Minibinder variants against an endogenous retrovirus RNase H domain

A leucine on a short β-strand, with helices nearby, marked the site studied here. The target was the RNase H type-1 domain of the human endogenous retrovirus group K member 18 Pol protein.

Target sequence: LENALTVFTDGSSNGKVAYTGPKERVIKTPYQSAQRAELVAVITVLQDFDQPINIISDSAYVVQATRDVETALIKYSMDDQLNQLFNLLQQTVRKRNFPFYITHIRAHTNLPGPLTKANEQADLLVSSAFI

Starting minibinder, 94 residues: QVITIEDVIVLPDPLIHVPEAEEIFRRASDRSNEAQKEPDLYRQRERLEAVGEDAAAEVRARFGDAQAERLRRKWREFFGLEPEAFEALLARAQ

Modelled complex:
Amino acid sequence: LENALTVFTDGSSNGKVAYTGPKERVIKTPYQSAQRAELVAVITVLQDFDQPINIISDSAYVVQATRDVETALIKYSMDDQLNQLFNLLQQTVRKRNFPFYITHIRAHTNLPGPLTKANEQADLLVSSAFI
Amino acid sequence: QVITIEDVIVLPDPLIHVPEAEEIFRRASDRSNEAQKEPDLYRQRERLEAVGEDAAAEVRARFGDAQAERLRRKWREFFGLEPEAFEALLARAQ
Repeated sequence: LENALTVFTDGSSNGKVAYTGPKERVIKTPYQSAQRAELVAVITVLQDFDQPINIISDSAYVVQATRDVETALIKYSMDDQLNQLFNLLQQTVRKRNFPFYITHIRAHTNLPGPLTKANEQADLLVSSAFI
Repeated sequence: QVITIEDVIVLPDPLIHVPEAEEIFRRASDRSNEAQKEPDLYRQRERLEAVGEDAAAEVRARFGDAQAERLRRKWREFFGLEPEAFEALLARAQ
């Protein structure tokens, strides 16, 4: 989205998530999966920014899920926590009054420096919060 | 444990991204979420079958029989509504 804020997310298997952009946040979660942690990070950004935003994530899985979730089907699994996360993602996207764009960037990519540096900063926040 | 997106969140049907179909799938999604809250798996299956049949009828009206039958087949596969898949679901729930 042109003229929208850009926010970078990072989730860690150590149960902590972060985002960086015009402001930064680090959150502890009970989840020990990097994919689940990244999902929480994206949900948190969508909830924290009541304005148009661009989200950059290093999880293709979470990016695709977030792109599709508004009209997609959720099949509940035996994992109630994951079911709750996907339901929350869906409701969060549906409740937004402003557009968002989400895309995937691979960690340590060859993309131009500003995007790579912002992703590295989010990763650093998550790593430094893990002691 | 890696869970693929097709196992959890996405109906594998190319119509899901078509603007004319978005309303149909949004309604089906909402009804499927409510149906899956049903604690009785037999009632849950019955409700999911009804939602899928209604969505297929709407798809048939707008996109024809082929697309409707494809949706119906994928819906039943996705939610495990065929007898063999349902028996496996019952076994895991116990």

All structures and binding outcomes below were computed predictions, and none came from an assay. Each trial mutated the working design, meaning the best binder so far, and was compared with it.

Trial 1. Once the binder acquired I16D+H17G+F25L, the complex was predicted to be more stable. The start could not be placed reliably on the target, but this variant could. Neither D16 and G17 in a loop nor L25 in helix 1 touched the target consistently, so their contacts did not explain the gain. All three were kept.

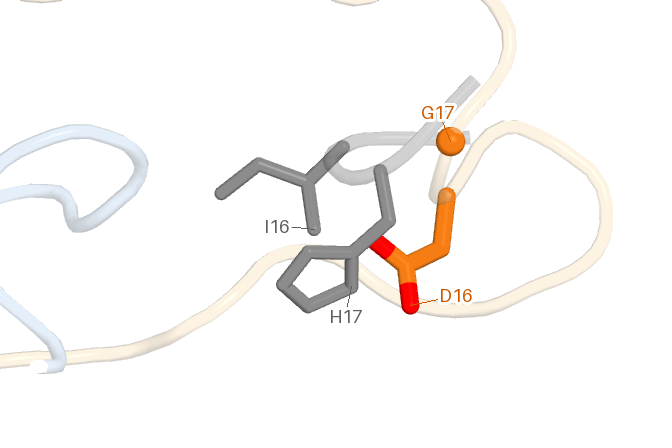
I16D+H17G with the old binder laid onto the new pose, old side chains gray and new orange; target residues, blue in close-ups, were too distant to draw. Only one of the repeated predictions is pictured each time, with dashes for its possible hydrogen bonds; the text goes by what most predictions agree on, which may be fewer bonds.

Trial 2. T4F+S29W, placed in the working design, shifted predicted binding very unfavorably. S29 in helix 1 had hydrogen-bonded to target R94 and the backbone of target A72, while T4 had no lasting contact. Afterwards no reliable pose remained. Tryptophan may have been too bulky, though it was not tested alone.

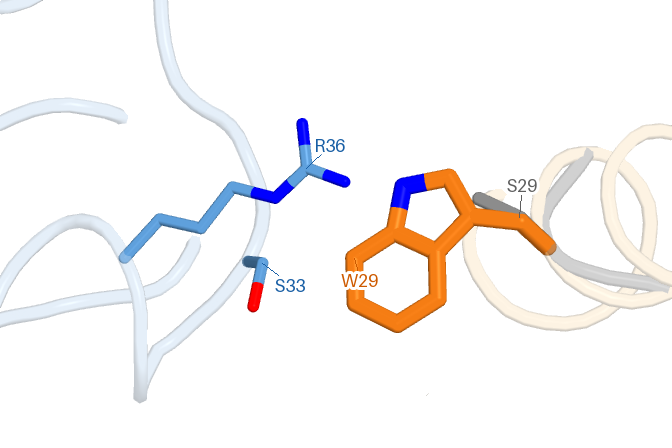
S29W with target S33 and R36, the old binder overlaid on the new pose.

Trial 3. Note re I3T+D7G+E22R: predicted affinity improved. The pose shifted, and position 3 in strand 1 moved from target Q35 to Y61. G7 lost the aspartate's backbone bond to target K75, while R22 formed a salt bridge with target E70 and rested against T71. Binder I5 also gained target Q35 and V62. Charge pairing and repacking may both have helped, and the set was carried forward.

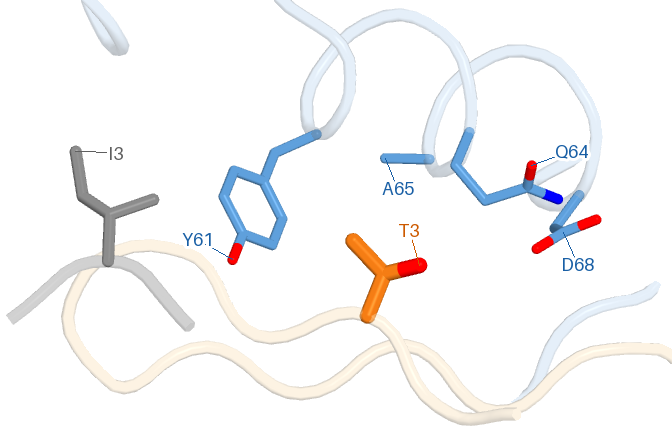
I3T with target Y61, Q64, A65 and D68, the old binder overlaid on the new pose.

Trial 4. With E6Q+S29L+W75I, the modelled complex seemed far more loosely bound. Binder E6 had engaged target S33 and R36, binder S29 had hydrogen-bonded to target A72, Q90 and R94, and binder W75 had covered target L73. The variant had no dependable pose. Losing an acid and a hydroxyl plausibly hurt, but the effects were not separated.

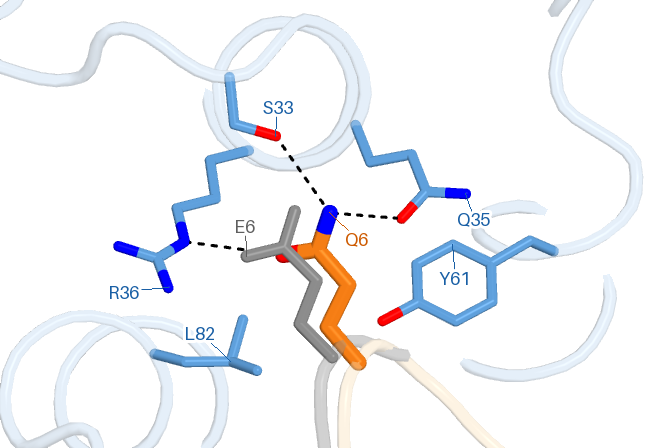
E6Q with target S33, Q35 and R36.

Trial 5. I9Q+L11I rendered the binder about equally potent at binding, by prediction. Both strand 2 positions retained their backbone hydrogen bonds, to target K75 and L73 respectively. Q9 gave up packing against that lysine, while I11 still met the leucine. Preserved strand pairing probably explained the tie. Neither mutation was kept.

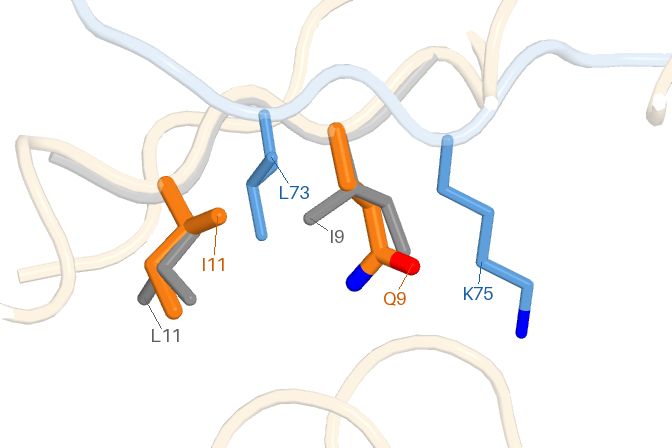
I9Q+L11I with target L73 and K75.

Trial 6. The V8H variant's predicted affinity sank below that of the working design. In strand 2, valine had nestled against target L82 and F86. Histidine added contacts, including hydrogen bonds to target S77 and N83, but binder T3 and I5 lost packing. A larger, polar group at this hydrophobic patch apparently unsettled strand 1.

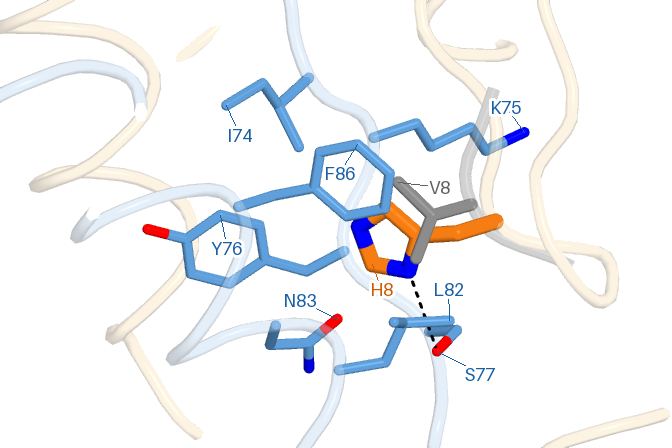
V8H with target S77, L82, N83 and F86.

Trial 7. Once the binder acquired T3L+S29D+W75L, the complex was computed to be less stable. L3 spread from target Y61 onto Q64 and A65, and binder L75 still touched target L73. D29 formed a salt bridge with target R94 and bonded to the target backbone at I74 instead of A72. Binder I5 lost target Q35 and V62, which may have outweighed the gains.

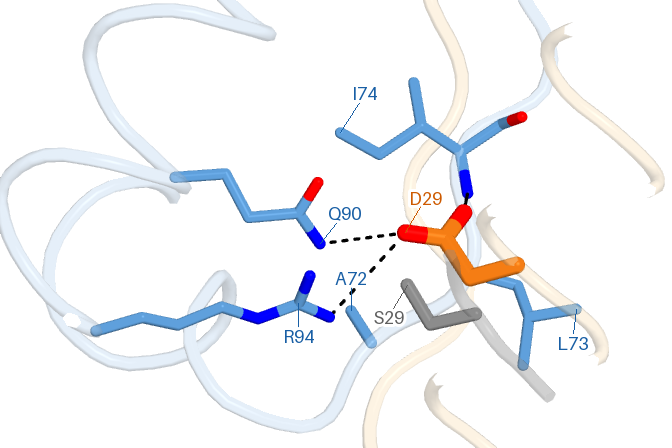
S29D with target A72, L73, I74, Q90 and R94.

Trial 8. L11V, placed in the working design, shifted predicted binding sharply for the worse. Leucine had met target L73 through both backbone pairing and packing, whereas valine yielded no trustworthy pose. Since isoleucine had been tolerated in trial 5, shorter reach seemed a likelier cause than β-branching.

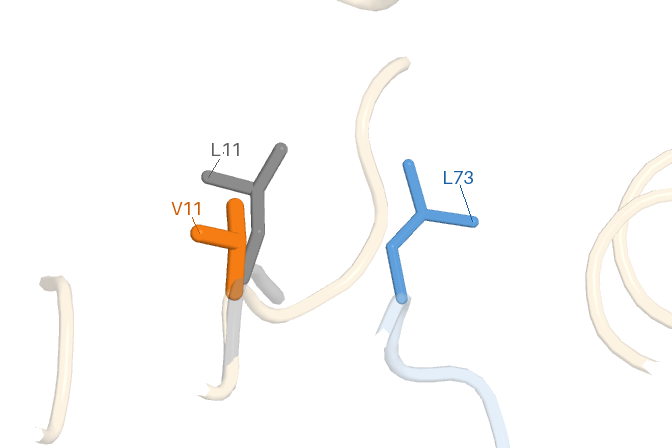
L11V with target L73, the old binder overlaid on the new pose.

Trial 9. Note re I5W: computed affinity weakened. Isoleucine in strand 1 had fitted among target Q35, Y61, V62 and F86. Tryptophan also reached target R36, L39 and L82, but binder E6 lost its hydrogen bond to target S33 and approached the like-charged target D79. The large ring probably displaced its acidic neighbor.

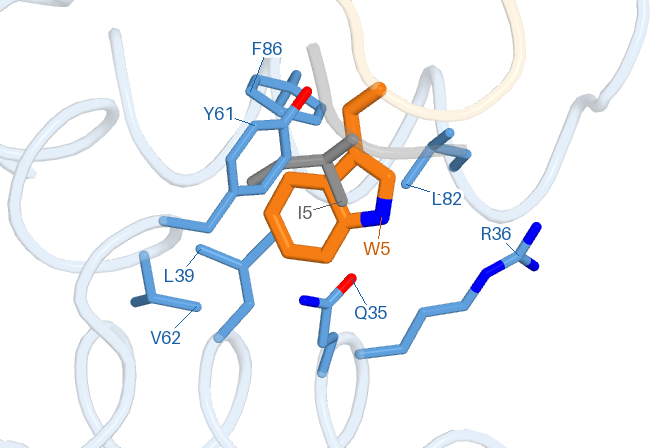
I5W with target Q35, R36, Y61, V62 and F86.

Trial 10. With T3Y+V8Q, the modelled complex seemed more loosely bound. Y3 left target Y61 to hydrogen-bond with Q64, A65 and D68. Q8 retained valine's partners and bonded to target K75 and N83. However, binder I5 lost target Q35 and V62, and binder V10 lost target F86. The polar bonds apparently did not repay that lost packing.

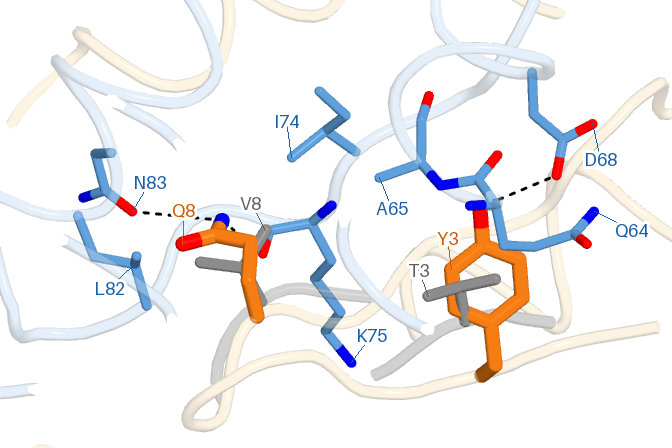
T3Y+V8Q with target Q64, A65, D68, K75 and N83.

Trial 11. V10W was predicted to render the binder less potent at binding. Valine in strand 2 had touched only target F86. Tryptophan extended to target Y61, A65, I74 and others and hydrogen-bonded to D68, while binder T3 and I5 both lost target Y61. It seemed to compete with strand 1 for the same surface.

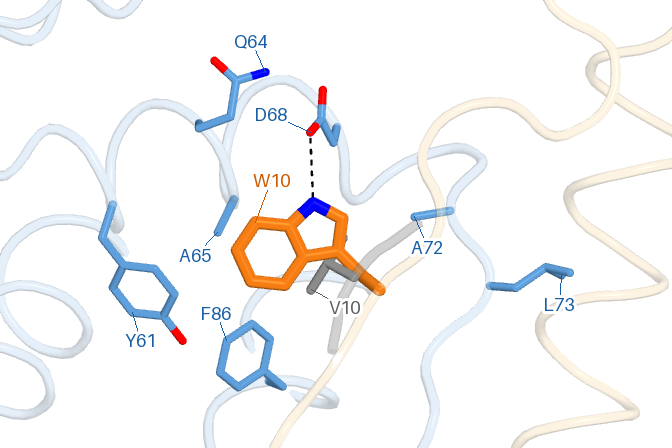
V10W with target Y61, A65, D68 and F86.

Trial 12. The I9Q+W75F variant's computed affinity rose above that of the working design. Q9 again held the backbone bond to target K75 without the packing, and F75 in helix 3 took over tryptophan's contact with target L73. Binder L25 and F79 gained target T71 and K75, respectively. The smaller ring may have fitted better, though it was never tested alone. Both mutations were kept.

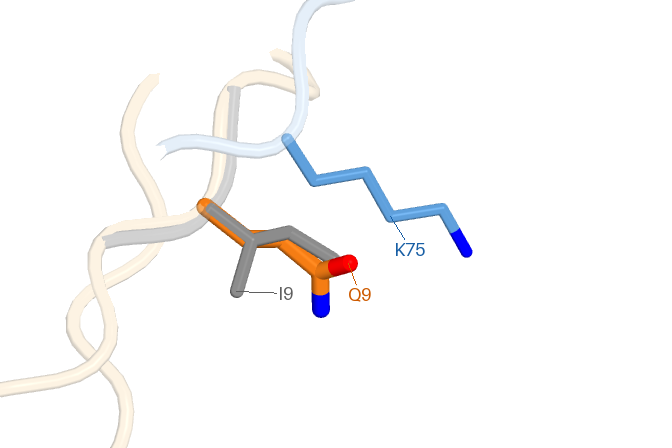
I9Q with target K75.

Trial 13. Once the binder acquired D13L, the complex was predicted to be more stable. This loop aspartate had only grazed target T71 and A72, whereas leucine settled against target L73, probably burying more of its nonpolar side chain. Binder D16 gained a hydrogen bond to target T71, although it also neared the like-charged D68. D13L joined the working design.

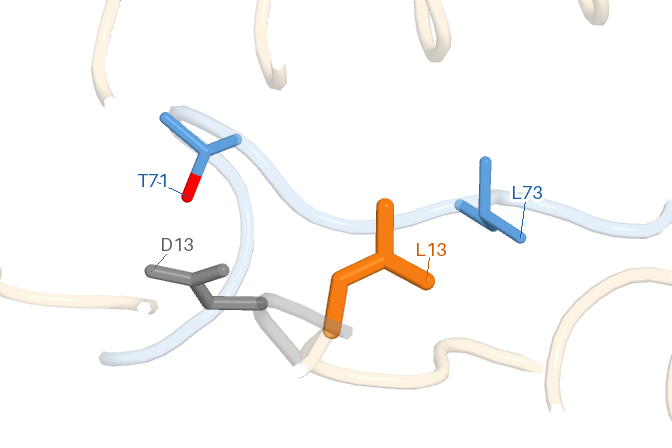
D13L with target T71 and L73.

Trial 14. T4I+N33L+F75I, placed in the working design, left predicted binding about where it was. Position 4 still only brushed target Y61, and binder I75 maintained contact with target L73. In helix 1, L33 lost hydrogen bonds to target Y76 and Q90 but lay against I74 and Y76, perhaps an even exchange. The set was not kept.

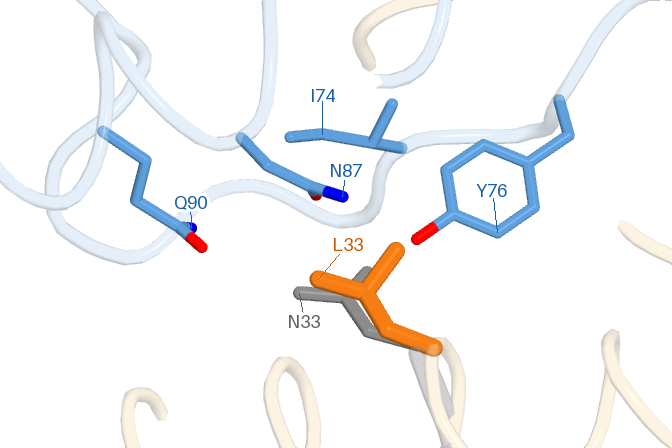
N33L with target I74, Y76, N87 and Q90.

Trial 15. Note re R22K+A85E+L89P: predicted affinity stayed essentially as it was. Lysine preserved arginine's salt bridge to target E70, suggesting either positive group served, although binder R26 lost its own bridge there. The helix 4 positions had no persistent target contact before or after, which may explain why even a helix-breaking proline was tolerated. The working design was unchanged.

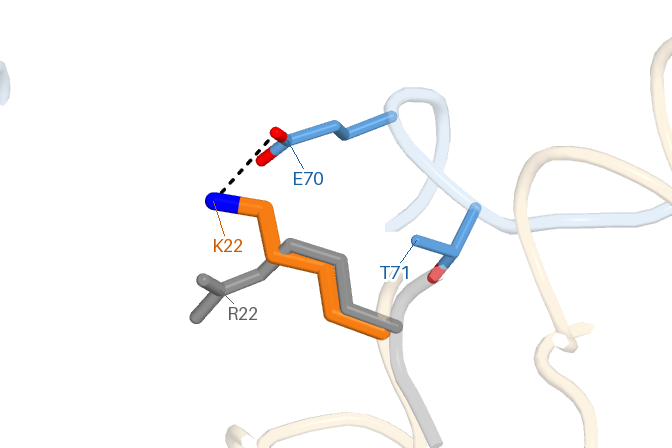
R22K with target E70 and T71.

Trial 16. With T3Y+I5Q+V8W, the modelled complex seemed more loosely bound. Y3 traded target Y61 for hydrogen bonds to Q64 and D68. Q5 retained target Q35 but lost Y61, V62 and F86, while W8 added target A65 to valine's partners. Lost hydrophobic packing along strand 1 was a plausible cause, but no single mutation could be blamed.

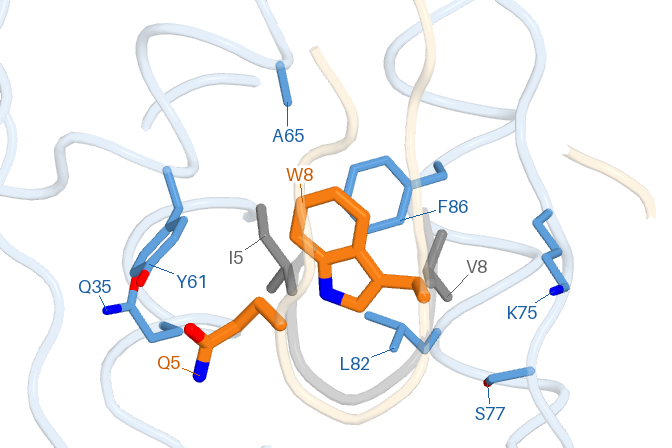
I5Q+V8W with target Q35, Y61, A65, L82 and F86.

The best design overall came from trial 13. It carried I3T+D7G+I9Q+D13L+I16D+H17G+E22R+F25L+W75F and was predicted to bind far better than the start.

Final sequence: QVTTIEGVQVLPLPLDGVPEAREILRRASDRSNEAQKEPDLYRQRERLEAVGEDAAAEVRARFGDAQAERLRRKFREFFGLEPEAFEALLARAQ

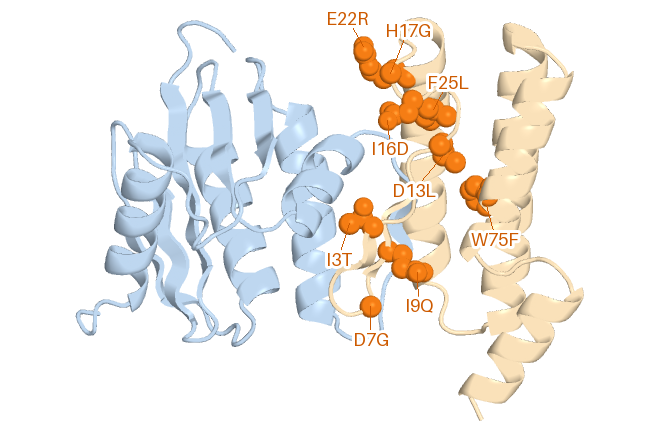
The final complex, target pale blue and binder pale orange, with side chains that differed from the start as orange spheres.

The predictions favored a binder that paired its backbone at positions 9 and 11 with target K75 and L73 and surrounded that leucine with nonpolar side chains. These were leucine or isoleucine at binder position 11, leucine at 13, and phenylalanines at 75, 78 and 79, with isoleucine at 75 tolerated in one combination. Modest aliphatic residues, binder I5, V8 and V10, suited the patch formed by target Y61, V62, L82 and F86.

Around this core, the favored design set an acid at position 6 against target R36, positive residues at 22 and 26 against target E70, and an acid at 30 against target R94. Binder S29, N33 and Q36 supplied hydrogen bonds along the target strand and its flanks. None of these polar positions was tested alone, though every set that replaced S29 fared worse.

The predictions disfavored shortening position 11 to valine and putting bulky or polar side chains at 5, 8 or 10. Such replacements often made new contacts of their own while costing neighboring residues theirs.